# Side-chain swaps in a minibinder against a zinc-dependent hydrolase

A loop phenylalanine, met by aromatic side chains from both binder helices, is the landmark of this site. The target is a Zn-dependent hydrolase of the metallo-beta-lactamase superfamily, or possibly one domain of it, and the binder has 63 residues. All structures and binding outcomes here are computed, with nothing measured at the bench.

Target sequence: MKIRWYGHACFLFTNSEGKKILTDPFDSSVGYPLPDVEPNIVTVSHEHFDHNAVHLLKGNPILVQGEGETQINSVKIKGLNTFHDEERGKKRGTNTIYLIETDGIKILHLGDLGHILTDEYKEKIGEVNILCIPVGGTFTIDANGAVKVVELLKPNVVIPMHYKTPHLKFDLAKVEDFINKVNYPVKKFEEKEIEINKDTLPPSTEVWILSY

Starting binder: SIERQIRELRREFAVYFEEFRRLLADASKKGHRMTPREEDRLFRVYNRANEIHKQIRALAALR

Co-folded model of the target and the binder:
Amino acid sequence: MKIRWYGHACFLFTNSEGKKILTDPFDSSVGYPLPDVEPNIVTVSHEHFDHNAVHLLKGNPILVQGEGETQINSVKIKGLNTFHDEERGKKRGTNTIYLIETDGIKILHLGDLGHILTDEYKEKIGEVNILCIPVGGTFTIDANGAVKVVELLKPNVVIPMHYKTPHLKFDLAKVEDFINKVNYPVKKFEEKEIEINKDTLPPSTEVWILSY
Amino acid sequence: SIERQIRELRREFAVYFEEFRRLLADASKKGHRMTPREEDRLFRVYNRANEIHKQIRALAALR
């Protein structure tokens, strides 16, 4: 399986059969170059301009949005509703997290998760190989909250997202706030696209900092 | 035309997005947490931008 980060919360997962799953596409206001890709499947965690720019994509991808289970060929996607704040959605509404299973790998994309996860969520989620987790604060959990979620889920790989970079047109916390709080190995990748397979997963939690 | 309406909405979106950026930059630059009043203003501006974006998406789907 191949992984590419376009910035913010937008990832492209390409499975061994060539199926392309794109998460939370953003519009041009966010600051990164728009993804130039024709995905087969798009997930949207919630209806905000920095996560729901499906109308800018080429082709006719299958839109997966909201709680529930969907299977599209060899790709299984389970949506679980969470909140975009600590007040059960009163300020910022709901946020759907997605467990994407393909190539024998379980990817959890947390969108703009606004609260830490409980043991009840861990039971519903199950095993996580790759965790895409917001660390930028303000609209999401911050670095402290992210550490708690990682310690609960204990994934093989943690990929921080939704943090301040030179391309982002608005301010959030920098990824260093998260890196400085973790006790796991941290690897930085210069390649924009990386390859991972079930048998090449690290045996215990590592933090992977992707390029965009 | 639909295209003209989208352009007008994008201009309006930019007004709210720029205020959103300014409020975040002010808070971040000073390194202090926002007051309840400042937080309310930030989220009102963000929510207005999202409402306009939703209208843009709806118009884009009609093309």

The binder's first helix runs past target Ser29, Phe49, Phe139 and the loop around Phe170. Its second reaches from target Lys91 past His48 and Phe49 to His55. Each candidate makes swaps in the current lead, the best binder design so far.

1. When arginine in place of Ser28 and tyrosine in place of Ala60 enter the starting design, predicted binding improves greatly. On the first helix, Arg28 turns a simple contact with target Asp171 into a salt bridge and hydrogen-bonds to the Leu172 backbone. On the second, Tyr60 spans target His55 and Leu56, where alanine reaches only His55. Either swap could drive the gain, and both carry forward.

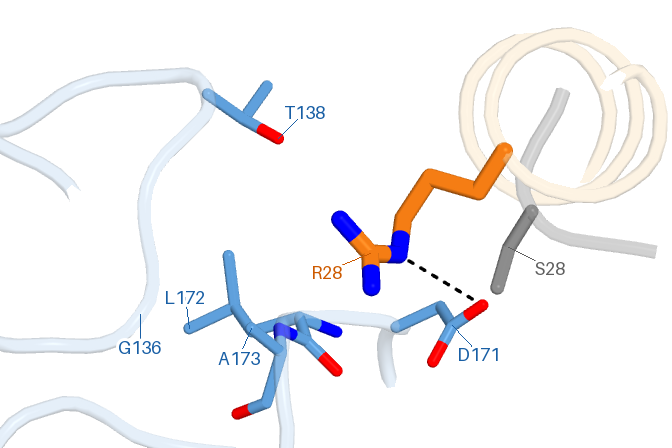
Arginine (orange) in place of binder Ser28 (gray), with target residues including Asp171 and Leu172 in blue. Only one of the repeated predictions is pictured each time, with dashes for its possible hydrogen bonds; the text follows the consensus of the predictions, so the two can differ.

2. The candidate with phenylalanine in place of His32, set against the current lead, is a stronger predicted binder. Histidine in this binder loop has no lasting partner, whereas phenylalanine lies against target Asp171 and Leu172. Burying a nonpolar ring probably helps, even as binder Arg28 loses its backbone hydrogen bond. Phe32 is kept.

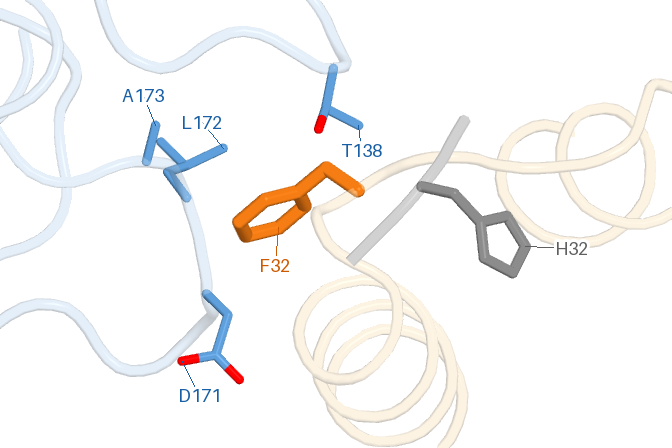
Phenylalanine in place of His32 near target Asp171 and Leu172, with the old binder laid onto the new pose.

3. All told, the candidate with tryptophan in place of Phe43 and leucine in place of Tyr46 is predicted to bind about as well. On the second helix, Leu46 gives up tyrosine's hydrogen bonds to target His48 and Asp50, while Trp43 adds contact with target His48 and His84. The salt bridge from binder Glu39 to target Lys91 also goes. Gains and losses may cancel, and neither swap is kept.

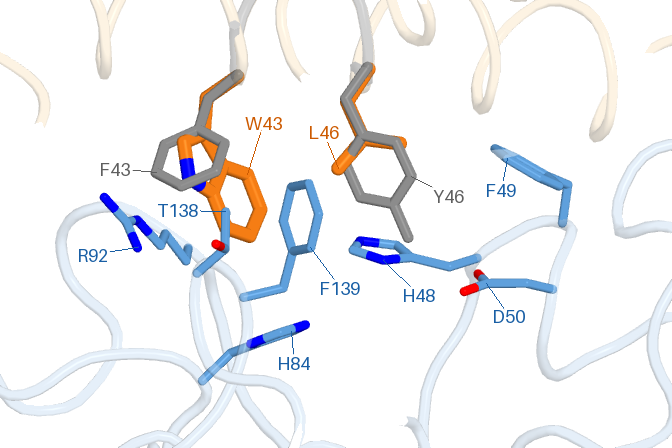
Leucine in place of Tyr46 and tryptophan in place of Phe43, by target His48, His84, Arg92 and Phe139.

4. The forecast for serine in place of Arg28 and leucine in place of Ala49 is an affinity gain. Serine still touches target Asp171 but forfeits the salt bridge. On the second helix, binder Leu49 rests against target Phe49, which alanine only grazes. Better cover of that ring plausibly explains the gain, though the swaps are not tested apart. The current lead now carries Phe32, Leu49 and Tyr60, with Ser28 restored.

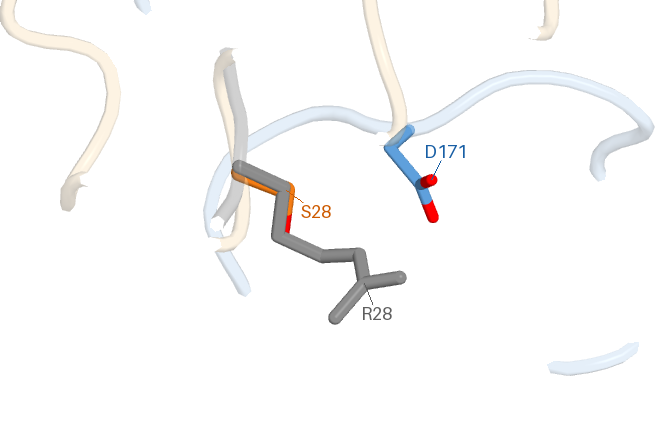
Serine in place of Arg28, beside target Asp171.

5. When methionine in place of Leu24 and arginine in place of Tyr60 enter the current lead, modelled binding declines. On the first helix, Met24 keeps target Phe139 but trades Phe170 for the more polar Thr138 and Asp171. Arg60 hydrogen-bonds to target His55 but leaves Leu56. Each swap sacrifices a hydrophobic contact, so either could be responsible, and both are dropped.

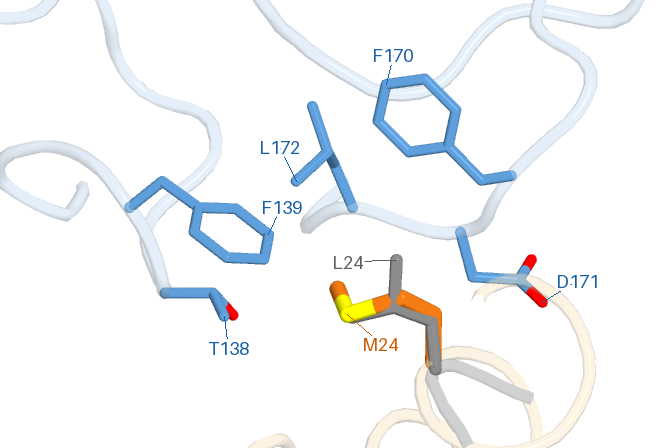
Methionine in place of Leu24, among target Thr138, Phe139, Phe170 and Asp171.

6. Set against the current lead, the candidate with glutamate in place of Tyr46 is a roughly equivalent binder in the prediction. In the lead, tyrosine hydrogen-bonds to target His48 and His84 and touches Phe49, Arg92 and Phe139. Glutamate retains target Phe139 and forms a salt bridge with Arg92, which may repay what is lost. Tyr46 stays.

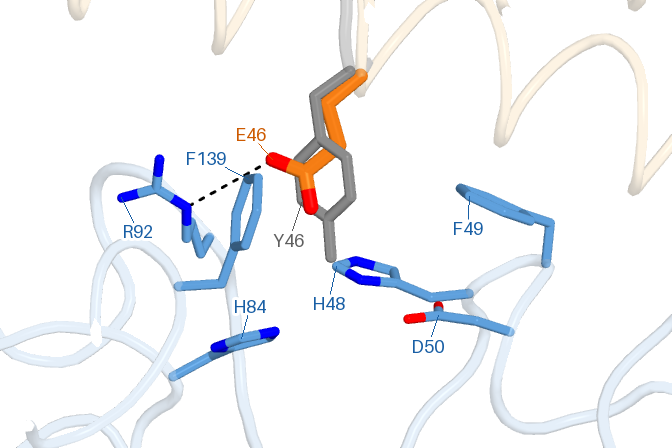
Glutamate in place of Tyr46, near target His48, His84, Arg92 and Phe139.

7. Overall, the candidate with tyrosine in place of Phe13 and alanine in place of Tyr60 is expected to bind more weakly. Tyr13, on the first helix, gains a hydrogen bond to target Ser29 but loses Phe49. Ala60 has no steady hold on target His55 or Leu56. Lost aromatic packing at either position could explain the decline, and the lead stands.

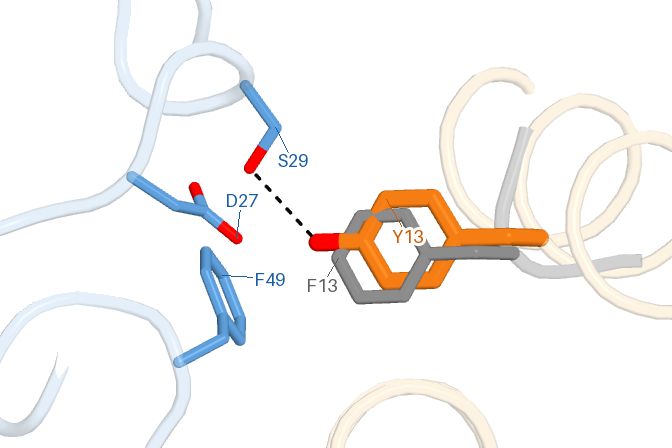
Tyrosine in place of Phe13, with target Asp27, Ser29 and Phe49.

8. For phenylalanine in place of both Leu24 and Tyr46, the prediction is a large affinity loss. Phe24 keeps leucine's partners and adds target Thr138, Asp171 and Leu172. Phe46, lacking a hydroxyl, loses the hydrogen bonds to target His48 and His84. Since candidate 6 tolerates losing those bonds, an awkward fit of the bulky Phe24 is the likelier cause, though unproven. Neither swap is kept.

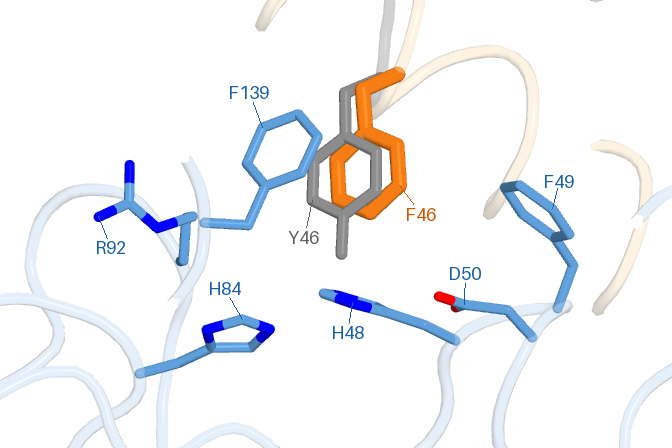
Phenylalanine in place of Tyr46, near target His48, Phe49, His84 and Phe139.

9. When alanine in place of Arg21 is introduced, predicted binding holds about steady. This first-helix arginine lies along target Lys169 and hydrogen-bonds to its backbone, while alanine merely brushes target Lys169 and Phe170. The arginine's contacts therefore seem to add little. The current lead is unchanged.

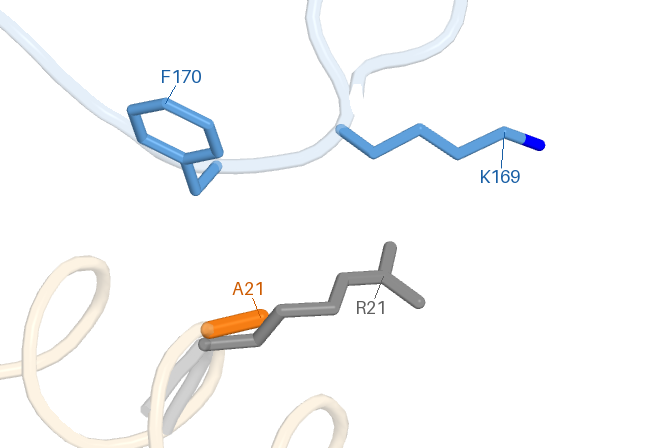
Alanine in place of Arg21, beside target Lys169 and Phe170.

10. The candidate with aspartate in place of Arg21 and alanine in place of Phe32 is a far weaker predicted binder than the current lead. Ala32 abandons target Asp171 and Leu172. Asp21 loses the bond to target Lys169 and brings negative charge near Asp171. Losing the ring probably hurts, given candidate 2, and repulsion may add to the cost. Both swaps are discarded.

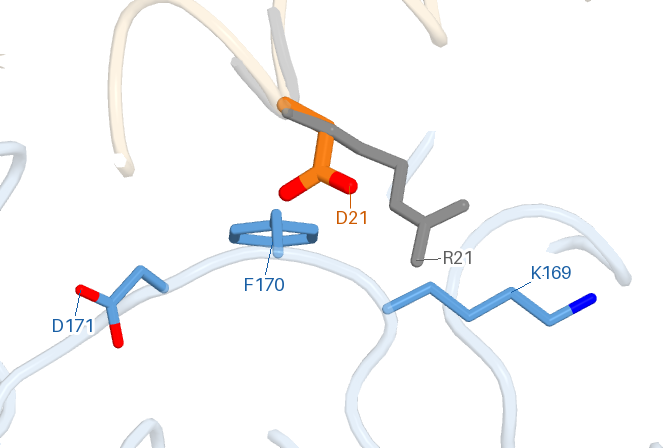
Aspartate in place of Arg21, with target Lys169, Phe170 and Asp171.

11. All told, the candidate with isoleucine in place of Leu24 is computed to bind more weakly. Isoleucine still meets target Phe139 and Phe170 and adds Asp171, so the contacts do not explain the result. Its branching close to the backbone may suit this helical position less well. Leu24 stays.

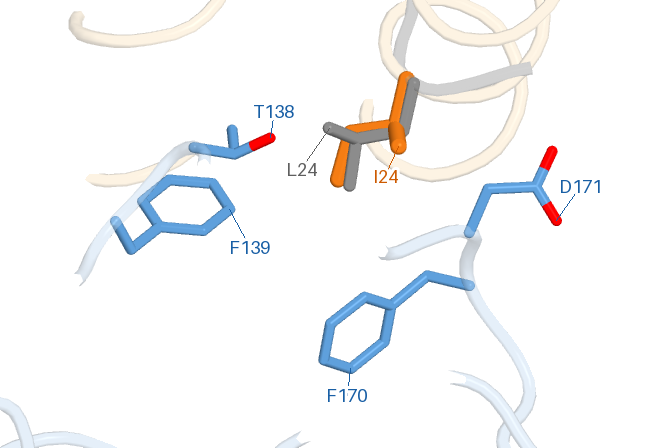
Isoleucine in place of Leu24, among target Phe139, Phe170 and Asp171.

12. The forecast for glutamine in place of Arg21 is little change in affinity. Glutamine preserves the hydrogen bond to the backbone of target Lys169 but no longer lies along that residue. As with alanine, the positive charge appears dispensable. The lead keeps arginine.

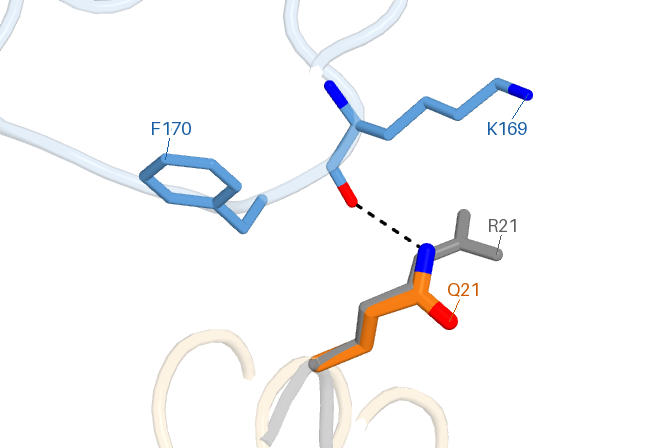
Glutamine in place of Arg21, beside target Lys169 and Phe170.

13. When alanine in place of Arg21 and isoleucine in place of Arg48 are introduced together, modelled binding stays about level. Ala21 again loses the bond to target Lys169. Binder position 48, on the second helix, makes no lasting target contact with either side chain, which fits the lack of change. Neither swap carries forward.

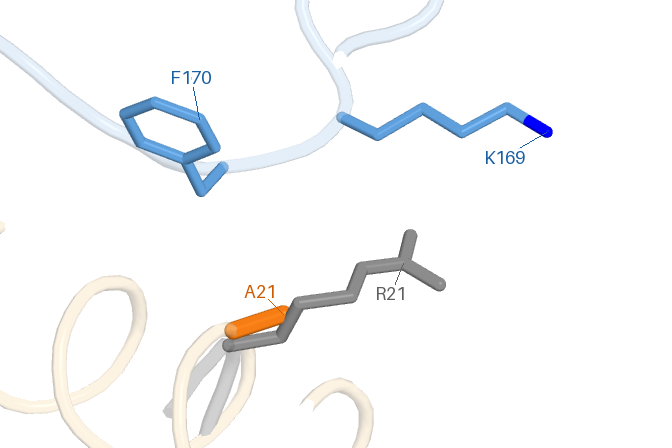
Alanine in place of Arg21, with target Lys169 and Phe170.

14. Compared with the current lead, the candidate with tyrosine in place of Arg57 is a weaker predicted binder. This second-helix arginine forms a salt bridge with target Glu47 and lies against Asn52 and His55. Tyrosine keeps only His55, and binder Tyr60 also slips off target Leu56. The missing charge pair is a likely cause, and Arg57 stays.

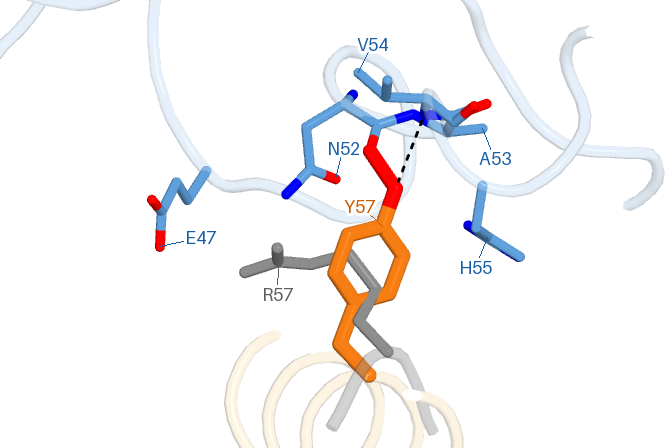
Tyrosine in place of Arg57, near target Glu47, Asn52 and His55.

15. Taken together, alanine in place of Leu24 and tyrosine in place of Asn50 weaken predicted binding. Ala24 falls short of target Phe139 and Phe170. On the second helix, Tyr50 leans on target Glu47 and His48 but lacks asparagine's hydrogen bonds to His48 and the Phe49 backbone. Either loss could matter, and both swaps are dropped.

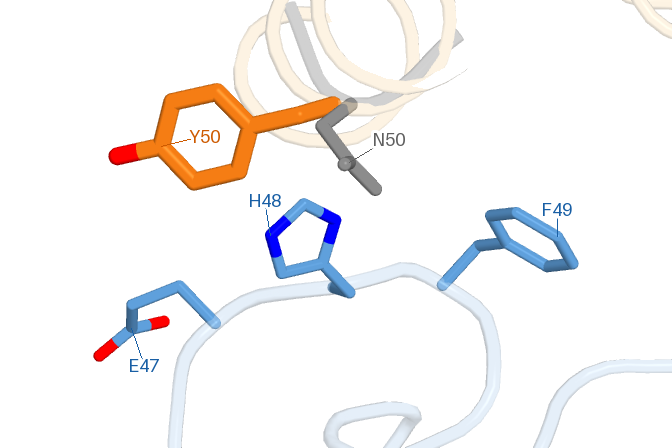
Tyrosine in place of Asn50, with target Glu47, His48 and Phe49.

16. For tyrosine in place of Arg10 and alanine in place of Arg21, the prediction is essentially unchanged affinity. Arg10, on the first helix, has no steady target partner, and tyrosine only skims target His55 and Leu56. Ala21 once more gives up the bond to target Lys169. Such glancing contacts seem to offer little, and the lead stands.

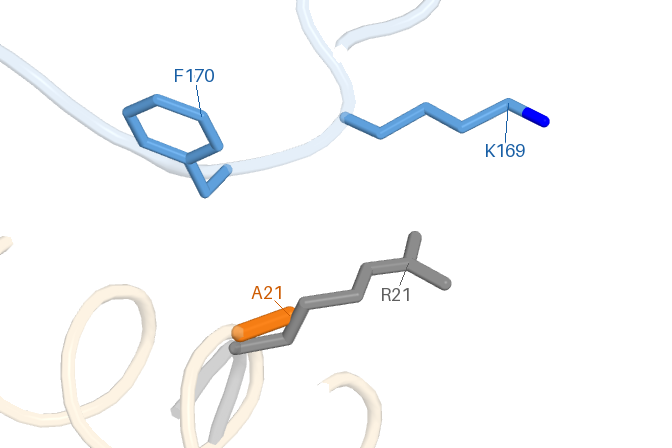
Alanine in place of Arg21, next to target Lys169 and Phe170.

The best design overall is candidate 4, predicted to bind far better than the start, with a confidently modelled interface. It has phenylalanine in place of His32, leucine in place of Ala49 and tyrosine in place of Ala60.

Final binder: SIERQIRELRREFAVYFEEFRRLLADASKKGFRMTPREEDRLFRVYNRLNEIHKQIRALYALR

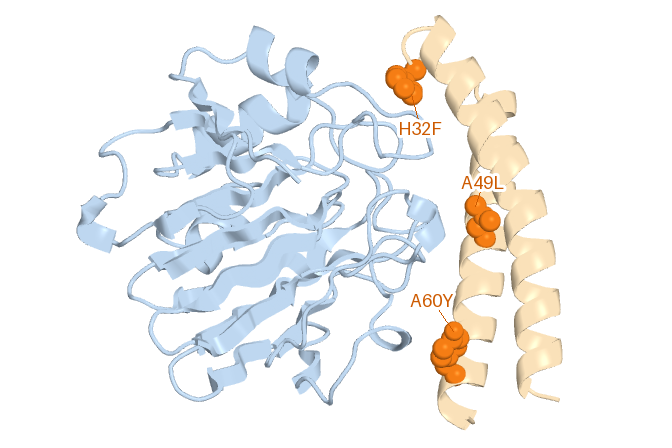
The final complex, with the target pale blue, the binder pale orange and side chains that differ from the start as orange spheres.

For this target, the predictions favor well-fitted hydrophobic cover of Phe49, Phe139 and Phe170, supplied by binder Phe13, Phe17, Phe20, Leu24 and Leu49, among others. They also favor an aromatic ring at binder position 32, against target Asp171 and Leu172, and probably another at position 60, against target His55 and Leu56. The evidence for binder positions 13, 49 and 60 comes only from paired swaps, and that for 17 and 20 from contacts alone.

Among polar side chains, the predictions favor binder Arg57 opposite target Glu47 and, less certainly, a small hydrogen-bonding residue such as Asn50 beside target His48. Binder position 21 accepts alanine or glutamine, position 46 accepts glutamate, and position 28 can do without a salt bridge. They argue against stripping the rings from positions 32 and 60, and possibly against an acid at 21. They also discourage replacing binder Leu24: every candidate that does so, alone or in a pair, has weaker predicted binding, even when the new side chain touches more of the target.